A nanobody on a BamD-like lipoprotein, one edit at a time

The target is an outer membrane lipoprotein, a BamD-like domain-containing protein from a Gemmatimonadaceae bacterium, and the sequence used here may be only one domain of it. BamD itself belongs to the machinery that inserts barrel-shaped proteins into the bacterial outer membrane.

Target sequence: MTRRSVVVGLSILIAGSLAGCAKPPAAEPPGPATATTFANALTAAEARAEAGDYVGADRILADFALKEKGTPEGQEVAFWRAMYMVDPNNKGASMAEAVRALDIYLATPGVKWSRAHAQVLRRTALSVQALRTQQPIRLAAGRDTVFVTREEEIAALRDQLAKANAELERIKKRLADPGR

The binder is a nanobody, a single antibody domain that reaches its target mainly through three loops, CDR1, CDR2 and CDR3.

Starting nanobody: QVQLQESGGGLVQAGGSLRLSCAASGHISIIYTMGWFRQAPGKEREFVGAIKTITGRTSYADSVKDRFTISRDNAKNTVYLEMNNLKPEDTAVYYCAASRLAFALRLTPGDVDYWGQGTQVTVSS

Here is the predicted structure of the unmutated complex.
Amino acid sequence: MTRRSVVVGLSILIAGSLAGCAKPPAAEPPGPATATTFANALTAAEARAEAGDYVGADRILADFALKEKGTPEGQEVAFWRAMYMVDPNNKGASMAEAVRALDIYLATPGVKWSRAHAQVLRRTALSVQALRTQQPIRLAAGRDTVFVTREEEIAALRDQLAKANAELERIKKRLADPGR
Amino acid sequence: QVQLQESGGGLVQAGGSLRLSCAASGHISIIYTMGWFRQAPGKEREFVGAIKTITGRTSYADSVKDRFTISRDNAKNTVYLEMNNLKPEDTAVYYCAASRLAFALRLTPGDVDYWGQGTQVTVSS
Repeated sequence: MTRRSVVVGLSILIAGSLAGCAKPPAAEPPGPATATTFANALTAAEARAEAGDYVGADRILADFALKEKGTPEGQEVAFWRAMYMVDPNNKGASMAEAVRALDIYLATPGVKWSRAHAQVLRRTALSVQALRTQQPIRLAAGRDTVFVTREEEIAALRDQLAKANAELERIKKRLADPGR
Repeated sequence: QVQLQESGGGLVQAGGSLRLSCAASGHISIIYTMGWFRQAPGKEREFVGAIKTITGRTSYADSVKDRFTISRDNAKNTVYLEMNNLKPEDTAVYYCAASRLAFALRLTPGDVDYWGQGTQVTVSS
């Protein structure tokens, strides 16, 4: 049984084109010293963040970005700073700041090693922001209704919990004292 | 490079009010926090308050809370310090400050990347 093959009259040979187009032309490795100092900066920032020192982590990254301005490694720092901006343990940052930082990263000319990750993180930050600001929960305040966001409600509940715990500790102290 | 231009200092009676301005120019997109420090004669530079450039969230030193307000005009890249109920102990050189640090709402002098020239505020008793 003979297969019918139609030879396309195009001048382009697939085998030659595949060999010539297999490598991305923009993928050059960083210089050894810059790559090493970038890896060291990321590692040091991670250690600071794990210890709860997000300010120190950000200082390391911000200083590297300034020192290595114009390099691919320096540009990548903006993505890593945005990672700490979405960390729920980081009380010093916000989703709005993360989106801003990721917009700057994505808009900067040149090769972006974390483009796909930045796009996902940006959409995630926007989704979290939308959930936090969606329809305020109504709270009664005397005769008037008060609208609050989820973040305001969480803060109020944390404050109420702290006050309740303090009252409980006062009661425990009074009960432990044999005075009448 | 970021340049900070302060204005609005002067002499005022105790209980009075004064408004300071700080206009930022240059590469301001790298600035996440702006604020104010002050330095009284013979004392170290101390934090007064700060504002986040994107969110508008503010923080104040305890000594000025409820009397001072920091605000921002995004269109002019200008930060204001409105000082009310001024006391003689508020007498100082007031410095505008800007920081590249994203997560520090309360700043130390070491967190500050750019300083203004300072403006004198004198509160007479």

Residues are numbered sequentially along each chain. The site is mostly helical and mixes two characters. One is charged: the target's Asp58, Arg59, Asp63, Arg81, Glu97 and Arg100. The other is greasier, with the target's Tyr54, Val55, Leu66, Tyr84, Met85 and Ala96. In the starting model, the binder's CDR2 covered Ala96, Glu97 and Arg100, while its long CDR3 ran over the rest, with binder Phe103 touching the most target residues. Structures and effects on binding alike were computed, not measured at the bench. Each variant below was built on the best design so far, called the template.

With arginine 100 to serine and aspartate 111 to glycine, both in CDR3, this binder was predicted to grip the target worse. In the template, binder Arg100 paired with the target's Asp63, packed against Leu66 and hydrogen-bonded to the backbone of Ala62, while binder Asp111 formed a salt bridge with the target's Arg59. Neither replacement could be placed with confidence. Both edits removed a charge that had an opposite partner, a likely cost, but this pair cannot say which mattered more. The template stayed as it was.

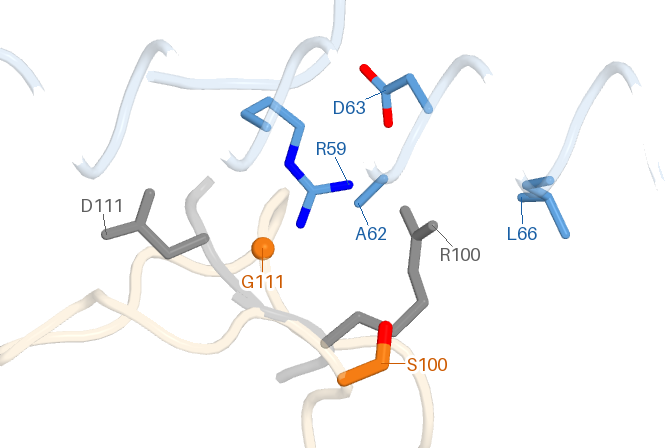
Arginine 100 to serine and aspartate 111 to glycine, with the old side chains in gray, the new ones in orange and the target's Arg59, Ala62, Asp63 and Leu66 in blue. Only one of the repeated predictions is pictured each time, with dashes for its possible hydrogen bonds; the discussion ignores those that don't recur across predictions.

The predicted affinity conferred by serine 29 to aspartate, in CDR1, exceeded that of the template. Ser29 had no steady contact with the target; Asp29 formed a salt bridge with the target's Arg100. Elsewhere, binder Arg57 lost its hydrogen bond to the backbone of the target's Lys91. The likely reason for the net gain is simple charge pairing, a negative side chain set beside a positive one. This variant became the new template.

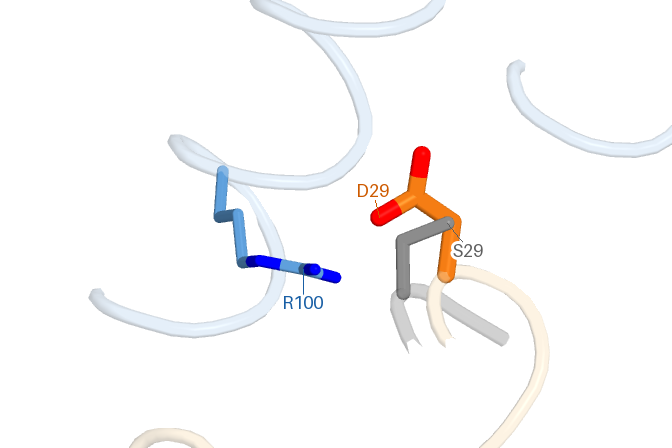
Serine 29 to aspartate, shown with the target's Arg100.

What was modeled next was alanine 102 to tyrosine, in CDR3, and it appeared to impair binding to the target severely. Ala102 met the target through its backbone, which hydrogen-bonded to Asp58. The model gave no trustworthy position for Tyr102, so that contact could not be counted on. The much larger side chain may not have fitted where alanine did. The template was kept.

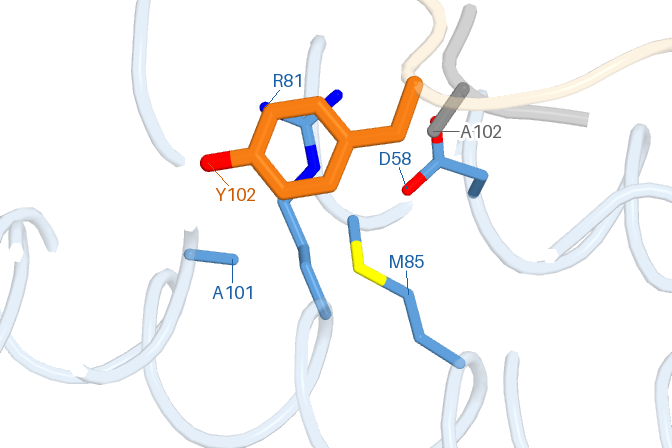
Alanine 102 to tyrosine, shown with the target's Asp58, Arg81, Met85 and Ala101.

Predicted binding to the target, given phenylalanine 103 to leucine in CDR3, dropped sharply. Phe103 lay against the target's Tyr54, Asp58, Tyr84, Met85, Asn90 and Gly92, a broad set of neighbors for one side chain. Leu103 had no reliable placement. Leucine is also nonpolar, so the loss probably reflects its smaller size and missing aromatic ring. The template did not change.

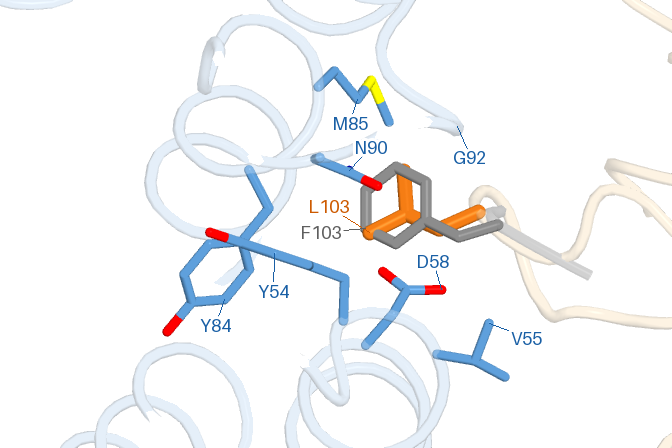
Phenylalanine 103 to leucine, shown with the target's Tyr54, Val55, Asp58, Tyr84, Met85, Asn90 and Gly92.

The variant with arginine 100 to serine alone was thought to leave this binder far less able to bind the target. Arg100 had been near the target's Arg59, an unfavorable match of like charges, but it also held a salt bridge with Asp63 and a hydrogen bond to the backbone of Ala62. Ser100 kept only the hydrogen bond from its own backbone to the target's Arg81. Binder Phe103 picked up a contact with Val55, evidently not enough to compensate. Serine is probably too short and too weakly polar to replace what arginine did. The edit was not carried forward.

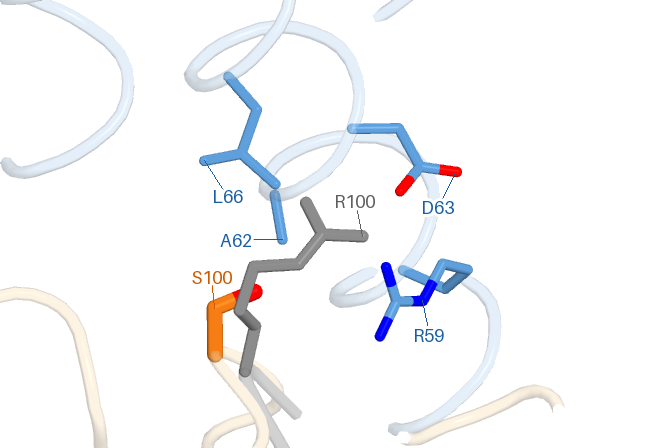
Arginine 100 to serine, shown with the target's Arg59, Ala62, Asp63 and Leu66.

The variant with tyrosine 32 to isoleucine in CDR1 and isoleucine 54 to leucine in CDR2 bound the target worse, probably. Tyr32 had packed against the target's Met85, whereas Ile32 made only slight contact with Arg81. Ile54 had covered Ala96, Glu97 and Arg100, and Leu54 kept only Arg100. Around them, binder Lys52 still touched Glu97 but lost its salt bridge, and binder Ala104 and Asp111 lost contacts with Val55 and Arg59. Less surface covered is a plausible cause, though the two edits cannot be separated. The template stood.

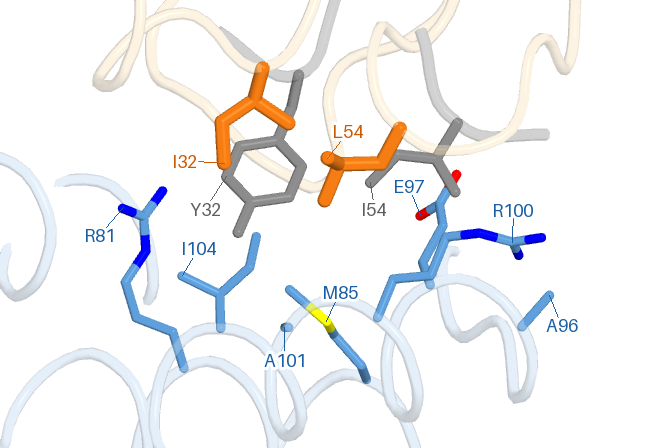
Tyrosine 32 to isoleucine and isoleucine 54 to leucine, shown with the target's Arg81, Met85, Ala96, Glu97, Arg100, Ala101 and Ile104.

With aspartate 113 to tyrosine, near the end of CDR3, this binder was predicted to grip the target better. Asp113 had a salt bridge with the target's Arg59. Tyr113 instead hydrogen-bonded to Asp63, and binder Asp111 took over the pairing with Arg59. There were costs: binder Arg100 lost its salt bridge with Asp63 and now sat near the like-charged Arg81, and binder Ala104 no longer touched Val55. Tyrosine, being neutral, probably suits a place beside the acidic Asp63 better than aspartate does. This variant became the template.

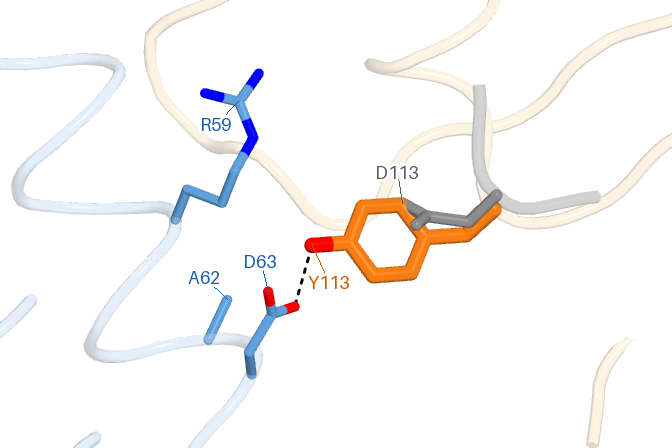
Aspartate 113 to tyrosine, shown with the target's Arg59, Ala62 and Asp63.

The predicted affinity conferred by glycine 110 to alanine, in CDR3, roughly equaled that of the template. Gly110 had made no steady contact. Ala110 formed a hydrogen bond from its backbone to the target's Arg59, and binder Phe103 gained a contact with Val55. Those additions did not show up as stronger predicted binding, and the contacts do not explain why. The template kept its glycine.

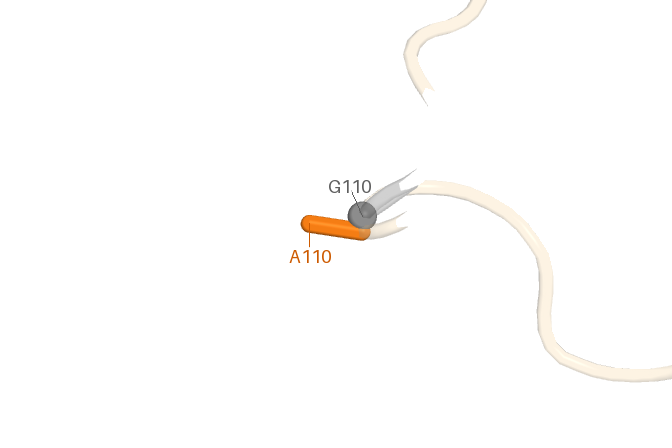
Glycine 110 to alanine, with no target residue close enough to be drawn.

What was modeled here was alanine 102 to isoleucine, and it appeared to impair binding to the target badly. As before, the contact at stake was the hydrogen bond from the backbone of Ala102 to the target's Asp58, and Ile102 could not be positioned confidently. Isoleucine is nonpolar, unlike tyrosine, but both are much bulkier than alanine, so size is the likelier problem. The template remained.

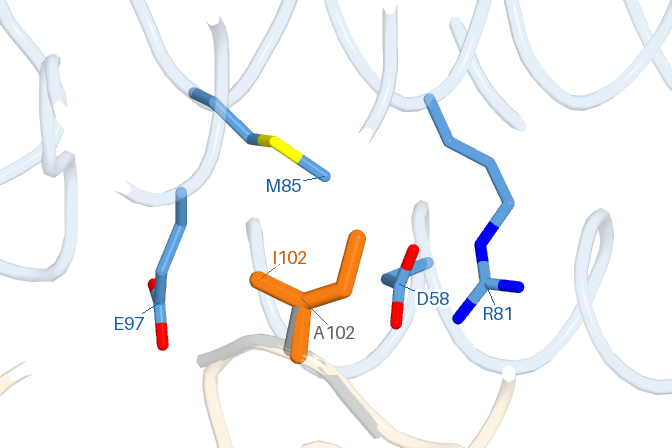
Alanine 102 to isoleucine, shown with the target's Asp58, Arg81, Met85 and Glu97.

Predicted binding to the target, given isoleucine 54 to asparagine in CDR2, fell steeply. Ile54 packed against the target's Ala96, Glu97 and Arg100, and the model was unsure where Asn54 would go. Asparagine's polar side chain is probably a poor substitute for a greasy one in a contact built on packing. The template was unchanged.

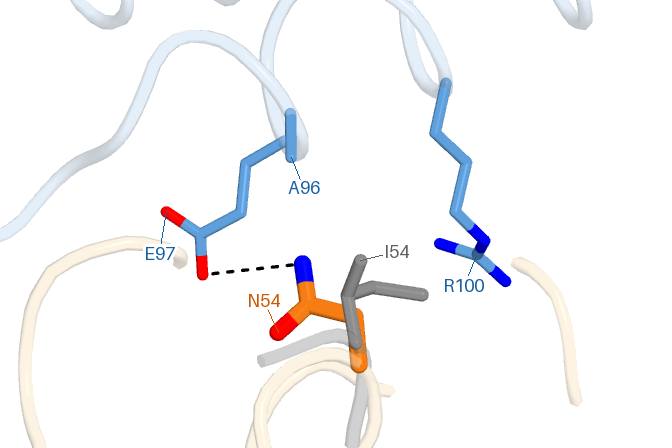
Isoleucine 54 to asparagine, shown with the target's Ala96, Glu97 and Arg100.

The variant with leucine 101 to tryptophan, in CDR3, was thought to leave this binder much less able to bind the target. Leu101 packed against the target's Arg59, while Trp101 had no dependable pose. Tryptophan's bulk may be to blame, but without a settled position the contacts cannot confirm it. Leucine stayed in the template.

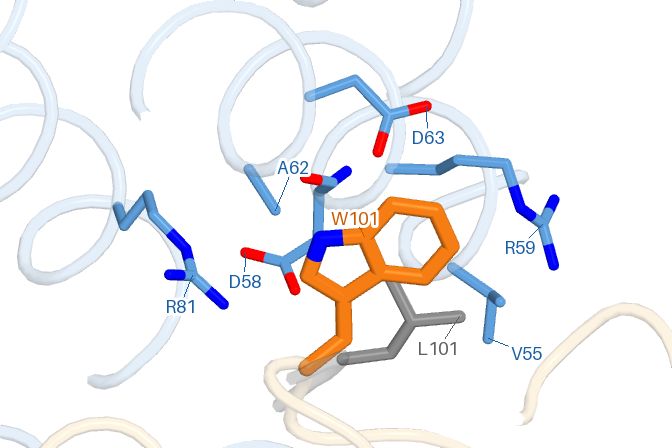
Leucine 101 to tryptophan, laid onto the earlier design's pose, with the target's Val55, Asp58, Arg59, Ala62, Asp63 and Arg81.

The variant with leucine 101 to tyrosine bound the target about equally well, probably. Tyr101 reached more of the target than Leu101 had, packing against Arg59, Ala62 and Asp63 and hydrogen-bonding to Asp63. Binder Tyr113 lost its own hydrogen bond to that same Asp63, though it gained packing on Leu66, and binder Phe103 touched Val55. One tyrosine's bond seems to have replaced the other's, which may be why little changed overall. The template was retained.

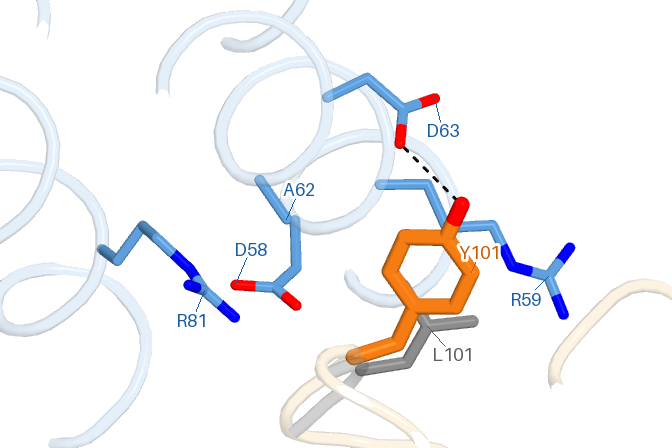
Leucine 101 to tyrosine, with the old binder laid onto the new pose, and the target's Asp58, Arg59, Ala62, Asp63 and Arg81.

With isoleucine 54 to valine in CDR2 and arginine 100 to leucine in CDR3, this binder was predicted to grip the target far better. Val54 kept all of isoleucine's neighbors, the target's Ala96, Glu97 and Arg100. Leu100 kept the packing on Leu66 and the backbone hydrogen bond to Arg81, and binder Tyr113 now packed against Asp63 and Leu66. Arg100 had brought a positive charge close to the target's Arg81, and losing that repulsion probably helped. The pair alone could not divide the credit. Both edits entered the template.

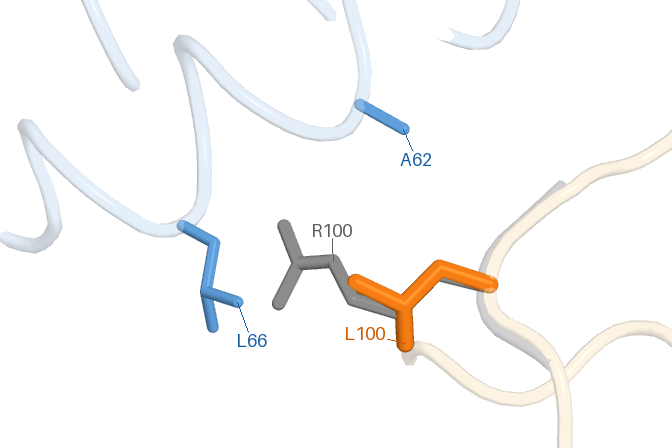
Arginine 100 to leucine, with the old binder laid onto the new pose, and the target's Ala62 and Leu66.

The predicted affinity conferred by phenylalanine 103 to tyrosine trailed that of the template. Tyr103 still packed against the target's Tyr54, Asp58 and Gly92, and it gained Val55 and Asn90, including a hydrogen bond to Asn90. It lost Tyr84 and Met85. Tyrosine keeps the ring but adds a polar hydroxyl, which probably suits this largely packed contact less well. Phenylalanine stayed.

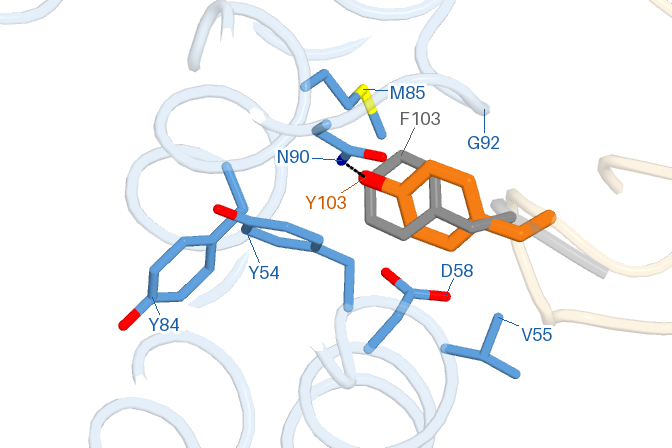
Phenylalanine 103 to tyrosine, shown with the target's Tyr54, Val55, Asp58, Tyr84, Met85, Asn90 and Gly92.

What was modeled in this case was valine 54 back to isoleucine, and it appeared to leave binding to the target essentially unaffected. Ile54 packed on Glu97 and Arg100 but not on Ala96. Both side chains are nonpolar and similar in shape, so near-equivalence is reasonable. This comparison also leaves leucine 100 as the only difference from the template before the paired edit, so leucine 100 appears to account for most of that large predicted gain. The template kept valine.

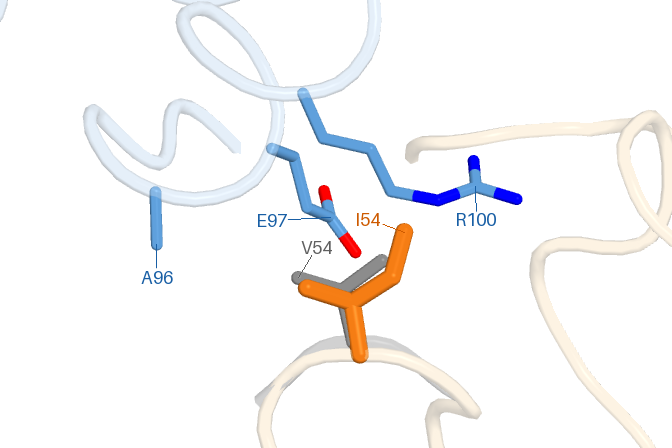
Valine 54 to isoleucine, shown with the target's Ala96, Glu97 and Arg100.

The overall best was therefore the template carrying aspartate 29, valine 54, leucine 100 and tyrosine 113, predicted to bind far better than the starting nanobody.

Best design: QVQLQESGGGLVQAGGSLRLSCAASGHIDIIYTMGWFRQAPGKEREFVGAIKTVTGRTSYADSVKDRFTISRDNAKNTVYLEMNNLKPEDTAVYYCAASLLAFALRLTPGDVYYWGQGTQVTVSS

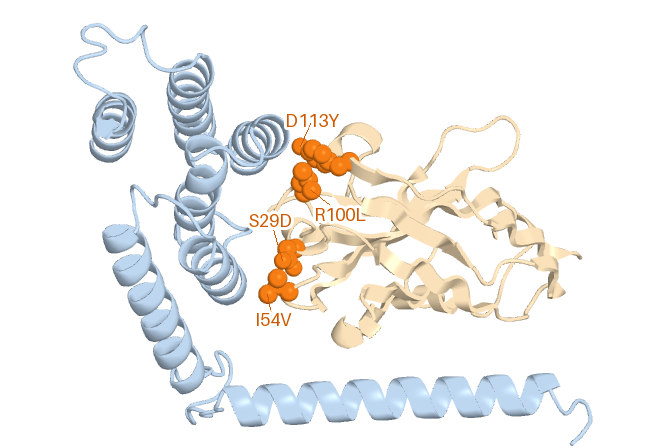
The whole complex, with the target in pale blue, the binder in pale orange and the side chains that differ from the start, at 29, 54, 100 and 113, as orange spheres.

The predictions favor a binder that matches this site's two characters. At position 103, they favor phenylalanine, a large aromatic side chain with no hydroxyl, against the target's Tyr54, Tyr84 and Met85; leucine and tyrosine both fell short. Position 102 should stay small, since tyrosine and isoleucine were both heavily penalized. Position 54 wants a compact nonpolar side chain, valine or isoleucine, over Ala96, Glu97 and Arg100, and not asparagine; leucine was tried only alongside another edit, so its case is open. Position 100 favors leucine against Leu66, while serine did poorly there. Position 101 tolerates leucine or tyrosine but not tryptophan.

Charges help where they meet their opposites: aspartate 29 with the target's Arg100, lysine 52 with Glu97, and aspartate 111 with Arg59, although the last two were never tested alone. Tyrosine 113 suits the area around Asp63 and Leu66 better than aspartate does. What to avoid is a positive charge crowding the target's Arg81, extra bulk at 102, and polar groups where the contact depends on packing.